Mutating an antibody Fv against cold shock-like protein CspA

The target was cold shock-like protein CspA from Shewanella violacea.

Target sequence: MSDSNTGTVKWFNEDKGFGFLTQDNGGADVFVHFRAIASEGFKTLDEGQKVTFEVEQGPKGLQASNVIAL

Starting Fv, numbered sequentially along each chain: VH: QVQLVQSGAEVKKPGSSVKVSCKASGYTRNLRAIHWVRQAPGQGLEWMGEIDFKTGTADYNQRFKGRVTITADESTSTAYMELSSLRSEDTAVYYCARFVLKRGDMQMIWGQGTLVTVSS VL: DIVMTQTPLSLSVTPGQPASISCRSSQSVVNEQGLTFLHWYLQKPGQSPQLLIYEASNRLSGVPDRFSGSGSGTDFTLKISRVEAEDVGVYYCMQLLETPITFGQGTKLEIK

The two are predicted to dock like this:
Amino acid sequence: MSDSNTGTVKWFNEDKGFGFLTQDNGGADVFVHFRAIASEGFKTLDEGQKVTFEVEQGPKGLQASNVIAL
Amino acid sequence: QVQLVQSGAEVKKPGSSVKVSCKASGYTRNLRAIHWVRQAPGQGLEWMGEIDFKTGTADYNQRFKGRVTITADESTSTAYMELSSLRSEDTAVYYCARFVLKRGDMQMIWGQGTLVTVSS
Amino acid sequence: DIVMTQTPLSLSVTPGQPASISCRSSQSVVNEQGLTFLHWYLQKPGQSPQLLIYEASNRLSGVPDRFSGSGSGTDFTLKISRVEAEDVGVYYCMQLLETPITFGQGTKLEIK
């Protein structure tokens, strides 16, 4: 079974290096730190961009890993 | 290469205005915030404000009490900072700066600085 | 406004000896996600500032491992384990949790 989730970038702040994703499955919004973006080059996400990601329970709520822009 | 290039040094009289430009190049996709920071001779760094290139929205340090206006031209990737009612204490180097996220690092790119001298 | 206070304001250090710079914020610079919005910069003579450490403790690629950052909440420390001649300049802490973005006063590091 794939553990990847799909969703959409809700917003991302390049100055602060984090943002939030909405989940297609209707779950809670997911925190994303720029280091979780699986890009070799510039690490940014655009509001409304479709993504795949893994979800983990972090100390402050749901957090994303292995975020890939589609 | 990601760069910010600023306009040249200026000499101004008290009471006048100065407008400094800052052109971004090298990575301008989704160019967002450009920050303005100044440094008086022998002094520390003072944030003046920022502009978001996409929304055109500026946020200012209230210390300047409406004397600063920051604007952006997205088509040329150029930000502008205008400081009015100049005083001798406004003599400083004015920097523009932006954050860039690359290869697991957060980087801050600074312009070369623009010296503004205010003297009678 | 979040006030950033650095101590000391100047250091004179014998090459090869350690240096430690403190930065205290008037309120927490940690957001509700647990991220710490405290960065350290070095401004070498005649140059623009350059980022050394982001988010209190993350060393930028290319910054020597003799530099380290630590702390949380309101108290932060930059340490240089063995000072070298190239480390001369003014060190600033900066918060960007909220605007206005504010800097510490700077700590001038000189070689004795």
């Amino acid at each position: 079974m794939s553990d990847s989730n799909t969703g959409t970038v809700k917003w991302f702040n390049e100055d602060k290096g984090f943002g939030f994703l909405t989940q297609d499955n209707g779950g809670a919004d997911v925190f994303v730190h720029f280091r979780a973006i699986a890009s070799e080059g510039f690490k940014t996400l655009d509001e409304g961009q479709k993504v795949t990601f893994e979800v983990e329970q972090g100390p402050k709520g749901l957090q994303a890993s292995n975020v890939i822009a589609l | 290469q990601v760069q910010l290039v600023q306009s040249g040094a200026e000499v101004k009289k008290p009471g006048s205005s100065v407008k400094v430009s800052c052109k971004a190049s090298g990575y301008t996709r989704n160019l967002r915030a450009i920050h303005w920071v100044r440094q008086a001779p022998g002094q520390g760094l003072e944030w003046m404000g920022e502009i978001d290139f996409k929304t055109g929205t500026a946020d200012y340090n209230q210390r300047f009490k409406g004397r600063v206006t920051i604007t952006a031209d997205e088509s040329t990737s150029t930000a502008y900072m205008e400081l009015s009612s100049l005083r001798s204490e406004d003599t400083a180097v004015y920097y523009c700066a932006r954050f860039v996220l690359k290869r697991g690092d957060m980087q801050m790119i600074w312009g070369q600085g623009t010296l503004v001298t205010v003297s009678s | 406004d979040i006030v950033m206070t650095q101590t000391p304001l100047s250091l004179s250090v014998t090459p090869g000896q350690p240096a430690s710079i403190s930065c205290r914020s008037s309120q927490s610079v940690v957001n509700e996600q647990g991220l710490t919005f405290l960065h350290w910069y070095l401004q070498k003579p005649g140059q623009s500032p350059q980022l050394l450490i982001y988010e209190a403790s993350n060393r930028l690629s290319g910054v020597p491992d003799r530099f380290s950052g630590s702390g949380s909440g309101t108290d932060f420390t930059l340490k240089i384990s063995r000072v070298e001649a190239e480390d001369v300049g003014v060190y600033y802490c900066m918060q960007l949790l909220e605007t206005p973005i504010t800097f510490g006063q700077g700590t001038k590091l000189e070689i004795k």

All structures and binding outcomes here were predicted by computation, and none was measured in an assay.

The first variant, heavy-chain Ala33Lys/Arg103Gly, ranked far higher than the starting design and became the current lead. In CDR-H1, Lys33 rested against target Asp15, which alanine had only grazed. In CDR-H3, Gly103 kept the backbone hydrogen bond with target Gly41 and added one to Lys43, although heavy-chain Arg29 lost its salt bridge to target Asp46. A positive charge near Asp15 and a more flexible loop may both have helped, but neither mutation was tested alone.

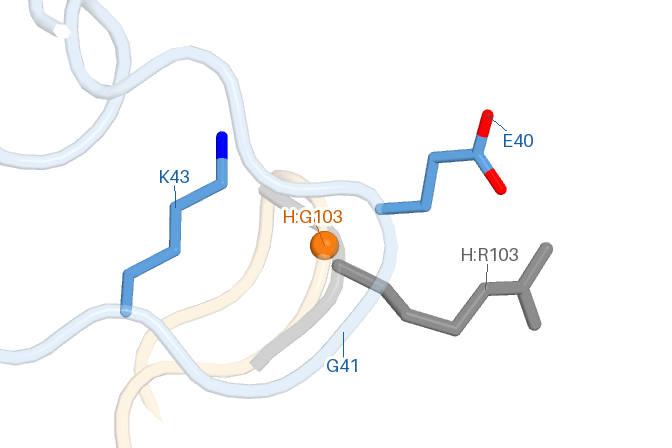
Heavy-chain Arg103Gly, with the old side chain in gray, the new residue in orange and target Glu40, Gly41 and Lys43 in blue. Each close-up shows one of several predicted models, with close polar atoms joined by dashes; only those that persist from model to model count as bonds in the text.

Heavy-chain Gly103Asp/Asp105Leu was predicted to impair binding. Asp103 held on to target Gly41 but lost the bond to Lys43, while Leu105 only brushed target Phe34 and Arg35. Heavy-chain Met106 also came away from target Lys16 and Phe34, suggesting a poorer fit of CDR-H3.

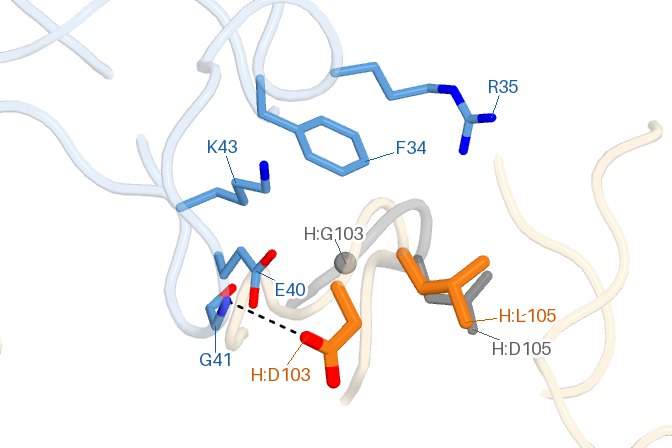
Heavy-chain Gly103Asp/Asp105Leu with target Phe34, Arg35, Glu40, Gly41 and Lys43.

Heavy-chain Lys54Arg, in CDR-H2, scored level with the current lead and was not kept. Lysine had scarcely reached target Asp46, whereas arginine formed a salt bridge with Glu47. Hydrogen bonds lost elsewhere, to target Asp46 and Arg35, may have offset that gain.

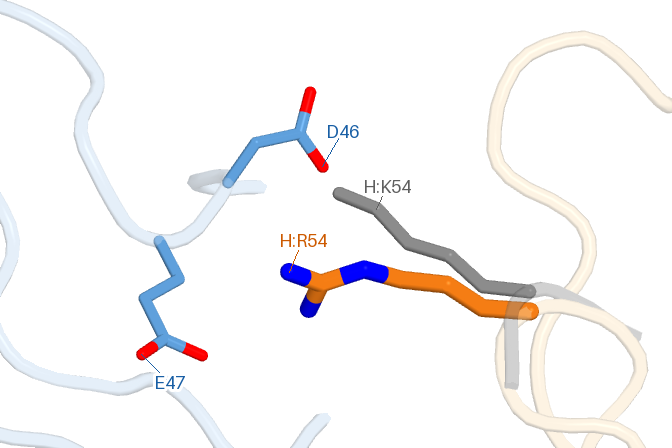
Heavy-chain Lys54Arg with target Asp46 and Glu47.

Pairing heavy-chain Arg32Tyr with light-chain Gln33Tyr left predicted affinity about the same, and neither was retained. The heavy-chain tyrosine lay against target Glu14 and Asp15, where arginine had made little contact. The light-chain tyrosine added target Phe18 to the Phe20 and Phe31 already reached by glutamine. An aromatic ring is a natural partner for such a patch, yet the extra contact brought no net benefit.

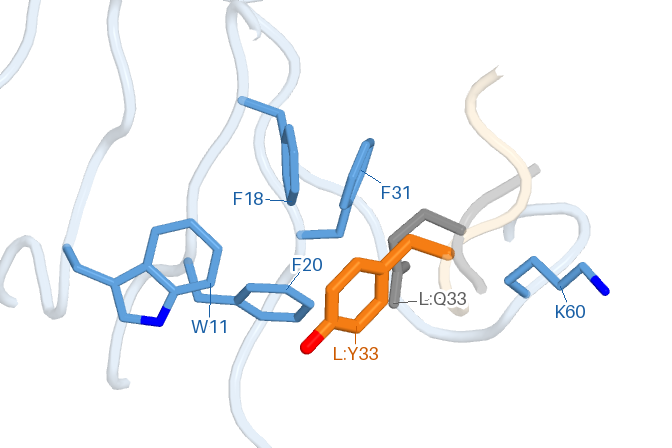
Light-chain Gln33Tyr with target Trp11, Phe18, Phe20, Phe31 and Lys60.

With heavy-chain Arg32Lys/Leu101Trp, predicted affinity fell sharply. Leu101 of CDR-H3 had nestled among target Phe12, Glu14, Gly17, Phe34 and Lys43. Tryptophan kept most of these neighbors and reached Lys16, but lost Phe12. Lys32 gained a salt bridge to target Asp46, while heavy-chain Asn30 lost its hydrogen bond to that residue. The indole may have been too bulky for the site, though the pairing left the cause uncertain.

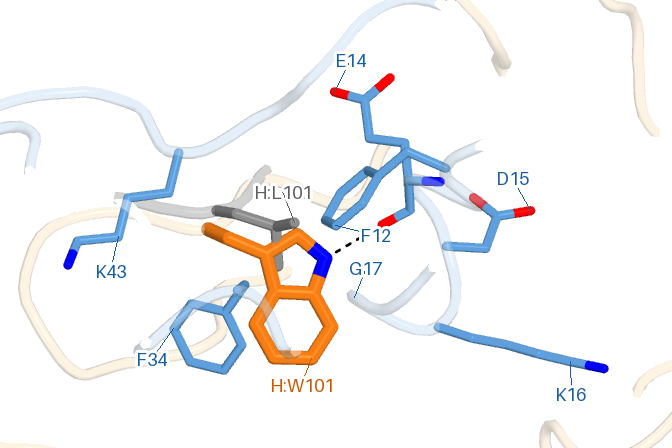
Heavy-chain Leu101Trp with target Phe12, Glu14, Lys16, Gly17, Phe34 and Lys43.

Heavy-chain Tyr27Phe ranked alongside the current lead, which stayed in place. Without its hydroxyl, this CDR-H1 ring no longer held a consistent contact with target Phe42, so that contact apparently contributed little.

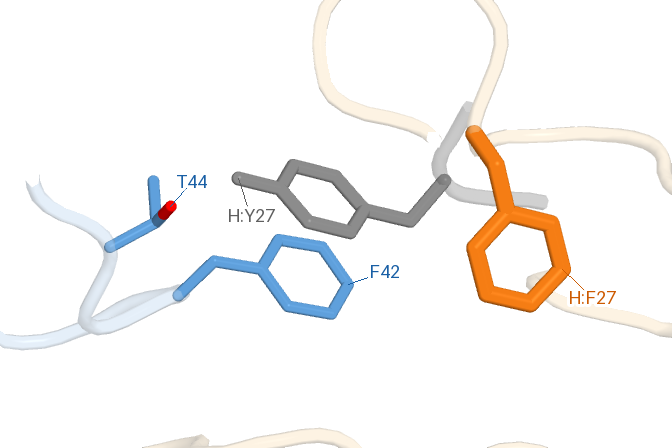
Heavy-chain Tyr27Phe with target Phe42 and Thr44.

Heavy-chain Tyr27Met/Met106Phe scored below the current lead. Met27 still met target Phe42, and Phe106 added target Asp15 to the Lys16 and Phe34 that methionine had touched. However, heavy-chain Leu101 lost contact with target Glu14, and heavy-chain Asn30 lost its bond to target Asp46. A rigid ring at 106 may have disturbed its neighbors, but Met27 could also have contributed.

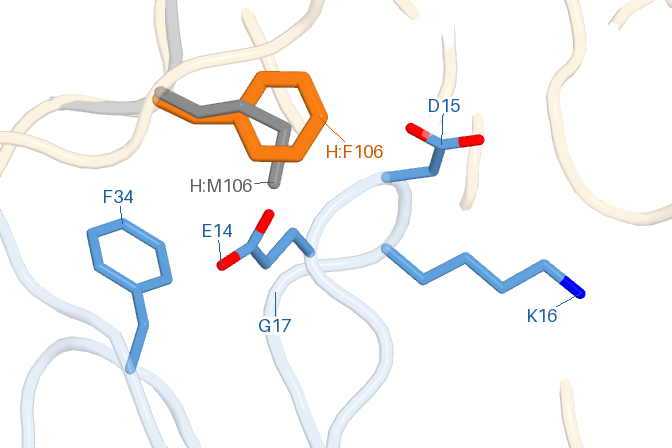
Heavy-chain Met106Phe with target Glu14, Asp15, Lys16, Gly17 and Phe34.

Heavy-chain Met106Leu together with light-chain Leu96Asn made no appreciable difference to predicted binding, and both were dropped. Leu106 retained target Phe34 but not Lys16, and Asn96 in CDR-L3 only skimmed target Asp15, against which leucine had rested. New polar contacts elsewhere, with target Asp46 and Arg35, may have compensated for the looser packing.

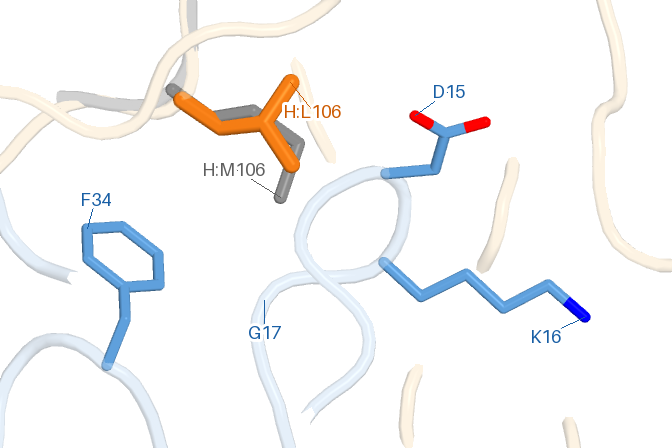
Heavy-chain Met106Leu with target Asp15, Lys16, Gly17 and Phe34.

Heavy-chain Lys102Phe/Gly104Asn was predicted to improve binding, and this variant became the current lead. Like the lysine before it, Phe102 lay against target Gly41 and Phe42, but it offered an aromatic partner for the Phe42 ring. Asn104 preserved the backbone hydrogen bond to target Arg35 and also leaned against that residue, which glycine had not done. Either mutation, or both, could explain the gain, which came despite heavy-chain Met106 losing target Phe34.

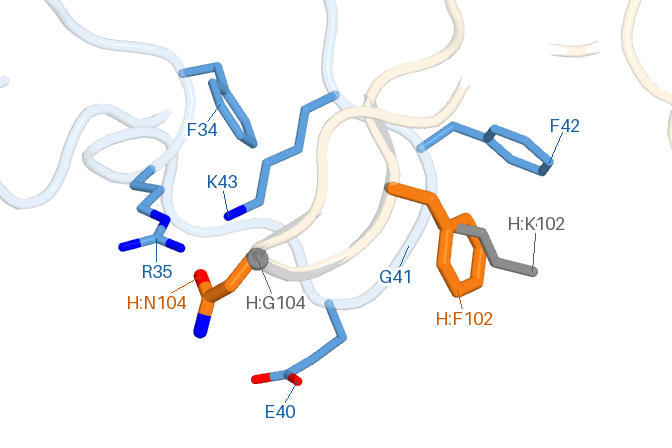
Heavy-chain Lys102Phe/Gly104Asn with target Phe34, Arg35, Gly41 and Phe42.

Heavy-chain Glu50Asn/Gly103Asn ranked about equal to the new lead and was set aside. Asn50 removed a negative CDR-H2 charge from beside target Asp15, but formed no lasting contact. Asn103 kept the backbone bonds to target Gly41 and Lys43, so glycine was not essential for them. Any relief of repulsion may have been canceled by packing lost at target Glu14 and Arg35.

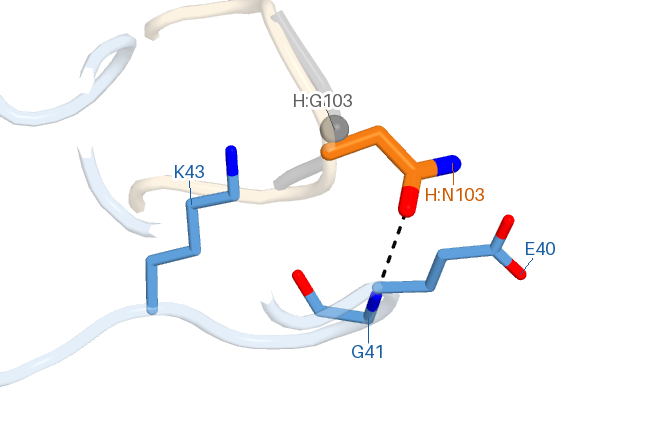
Heavy-chain Gly103Asn with target Glu40, Gly41 and Lys43.

Predicted affinity held steady with heavy-chain Asn30His, which was not adopted. Histidine maintained this CDR-H1 position's contact with target Thr44 and added a hydrogen bond to Asp46. Meanwhile heavy-chain Asn104 stopped leaning on target Arg35, in what appeared to be an even trade.

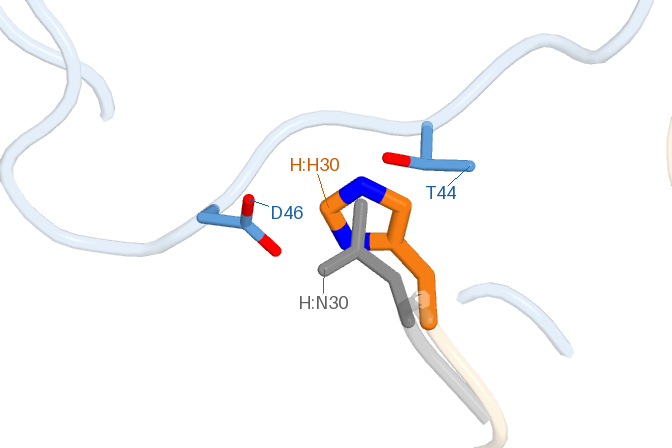
Heavy-chain Asn30His with target Thr44 and Asp46.

Heavy-chain Lys54Arg, retried on the current lead, again scored about the same and was left out. Here lysine already formed a salt bridge with target Asp46. Arginine preserved it and added a hydrogen bond to the backbone of target Glu47, apparently of little value.

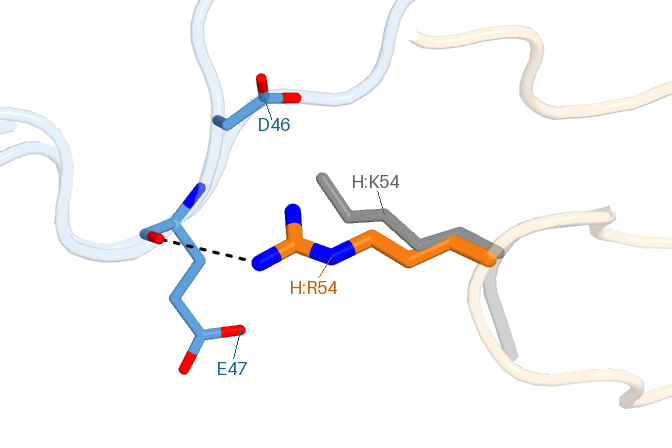
Heavy-chain Lys54Arg with target Asp46 and Glu47.

On its own, heavy-chain Met106Leu was predicted to be roughly neutral, so methionine stayed. Leucine exchanged contact with target Lys16 for contact with Phe34. As in the earlier pairing, an aliphatic side chain of similar size seemed acceptable here.

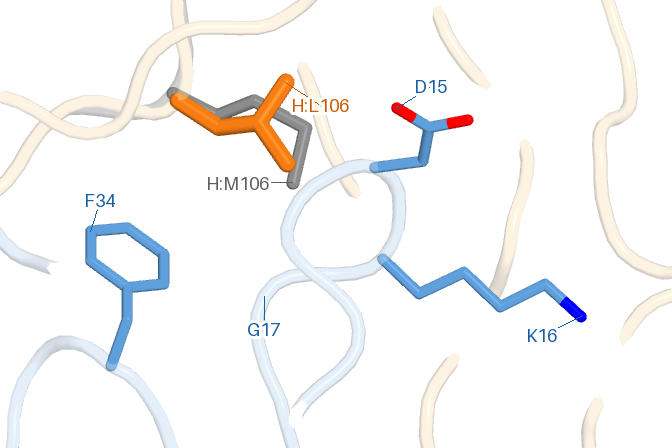
Heavy-chain Met106Leu with target Asp15, Lys16, Gly17 and Phe34.

Combining heavy-chain Tyr27Glu with light-chain Asn58Glu hardly moved the ranking, and the current lead stood. Glu27 still lay against target Phe42, and Glu58 in CDR-L2 turned a marginal contact with target Arg35 into a salt bridge. Possibly balancing this, heavy-chain Asn104 lost its packing with target Arg35, as did light-chain Tyr54 with target Phe34.

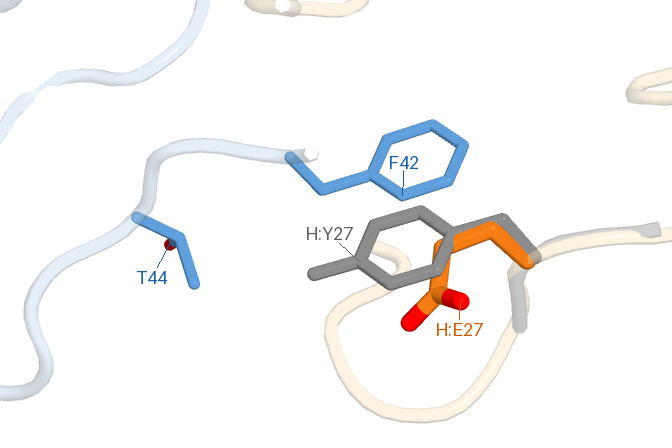
Heavy-chain Tyr27Glu with target Phe42 and Thr44.

Heavy-chain Gln107Asn ranked slightly higher and was carried forward. Neither amide made consistent contact with the target, so the shorter side chain may have acted through the shape of CDR-H3. Heavy-chain Met106 regained target Phe34 as light-chain Tyr54 lost it, and light-chain Glu55 lost its hydrogen bond to target His33. These mixed changes did not clearly explain the small gain.

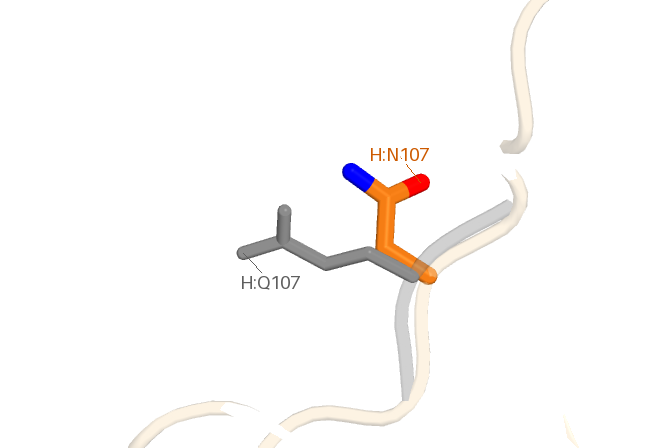
Heavy-chain Gln107Asn, with no target residue near enough to be drawn.

Heavy-chain Asn104Asp scored far below the current lead. Aspartate might have seemed a good partner for target Arg35, but it lost both the backbone bond and the packing there, leaving only a faint touch on Lys43. Heavy-chain Val2 and Tyr27 left target Phe42, while heavy-chain Arg29 and Arg98 formed salt bridges with target Glu14. Such scattered changes suggested that a charge at 104 shifted the whole binding pose.

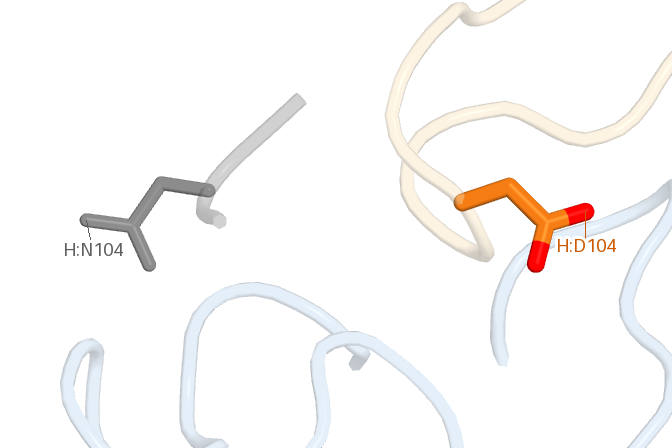
Heavy-chain Asn104Asp, with the old binder laid onto the new pose and no target residue near enough to be drawn.

The best design overall carried heavy-chain Ala33Lys/Lys102Phe/Arg103Gly/Gly104Asn/Gln107Asn with an unchanged light chain, and it ranked far higher than the starting design.

Final Fv: VH: QVQLVQSGAEVKKPGSSVKVSCKASGYTRNLRKIHWVRQAPGQGLEWMGEIDFKTGTADYNQRFKGRVTITADESTSTAYMELSSLRSEDTAVYYCARFVLFGNDMNMIWGQGTLVTVSS VL: DIVMTQTPLSLSVTPGQPASISCRSSQSVVNEQGLTFLHWYLQKPGQSPQLLIYEASNRLSGVPDRFSGSGSGTDFTLKISRVEAEDVGVYYCMQLLETPITFGQGTKLEIK

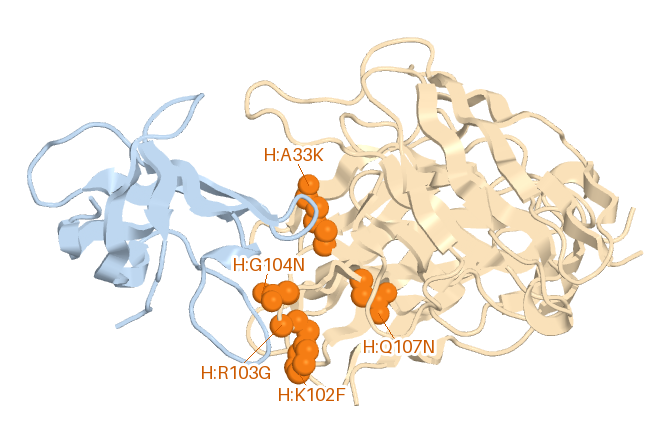
The final complex, with the target in pale blue, the binder in pale orange and side chains that differ from the start as orange spheres.

The predictions favored an interface built around heavy-chain CDR-H3, with its backbone bonded to target Arg35, Gly41 and Lys43. The preferred loop had leucine at 101 beside target Phe12 and Phe34, an aromatic ring at 102 against target Phe42, a small neutral residue at 103, asparagine at 104, methionine or leucine at 106 and, by a slight margin, asparagine at 107. Heavy-chain Lys33 sat against target Asp15, and light-chain Gln33, Leu35 and Phe37 covered the aromatic patch of target Phe18, Phe20 and Phe31. The larger gains came from paired mutations, so individual shares remained unresolved.

The clearest thing to avoid was aspartate at heavy-chain 104. Bulky aromatics at heavy-chain 101 or 106, and aspartate at 103, also appeared in variants with lower predicted affinity, each alongside another mutation. Extra hydrogen bonds or salt bridges from heavy-chain 30 and 54 or light-chain 58 brought no predicted gain.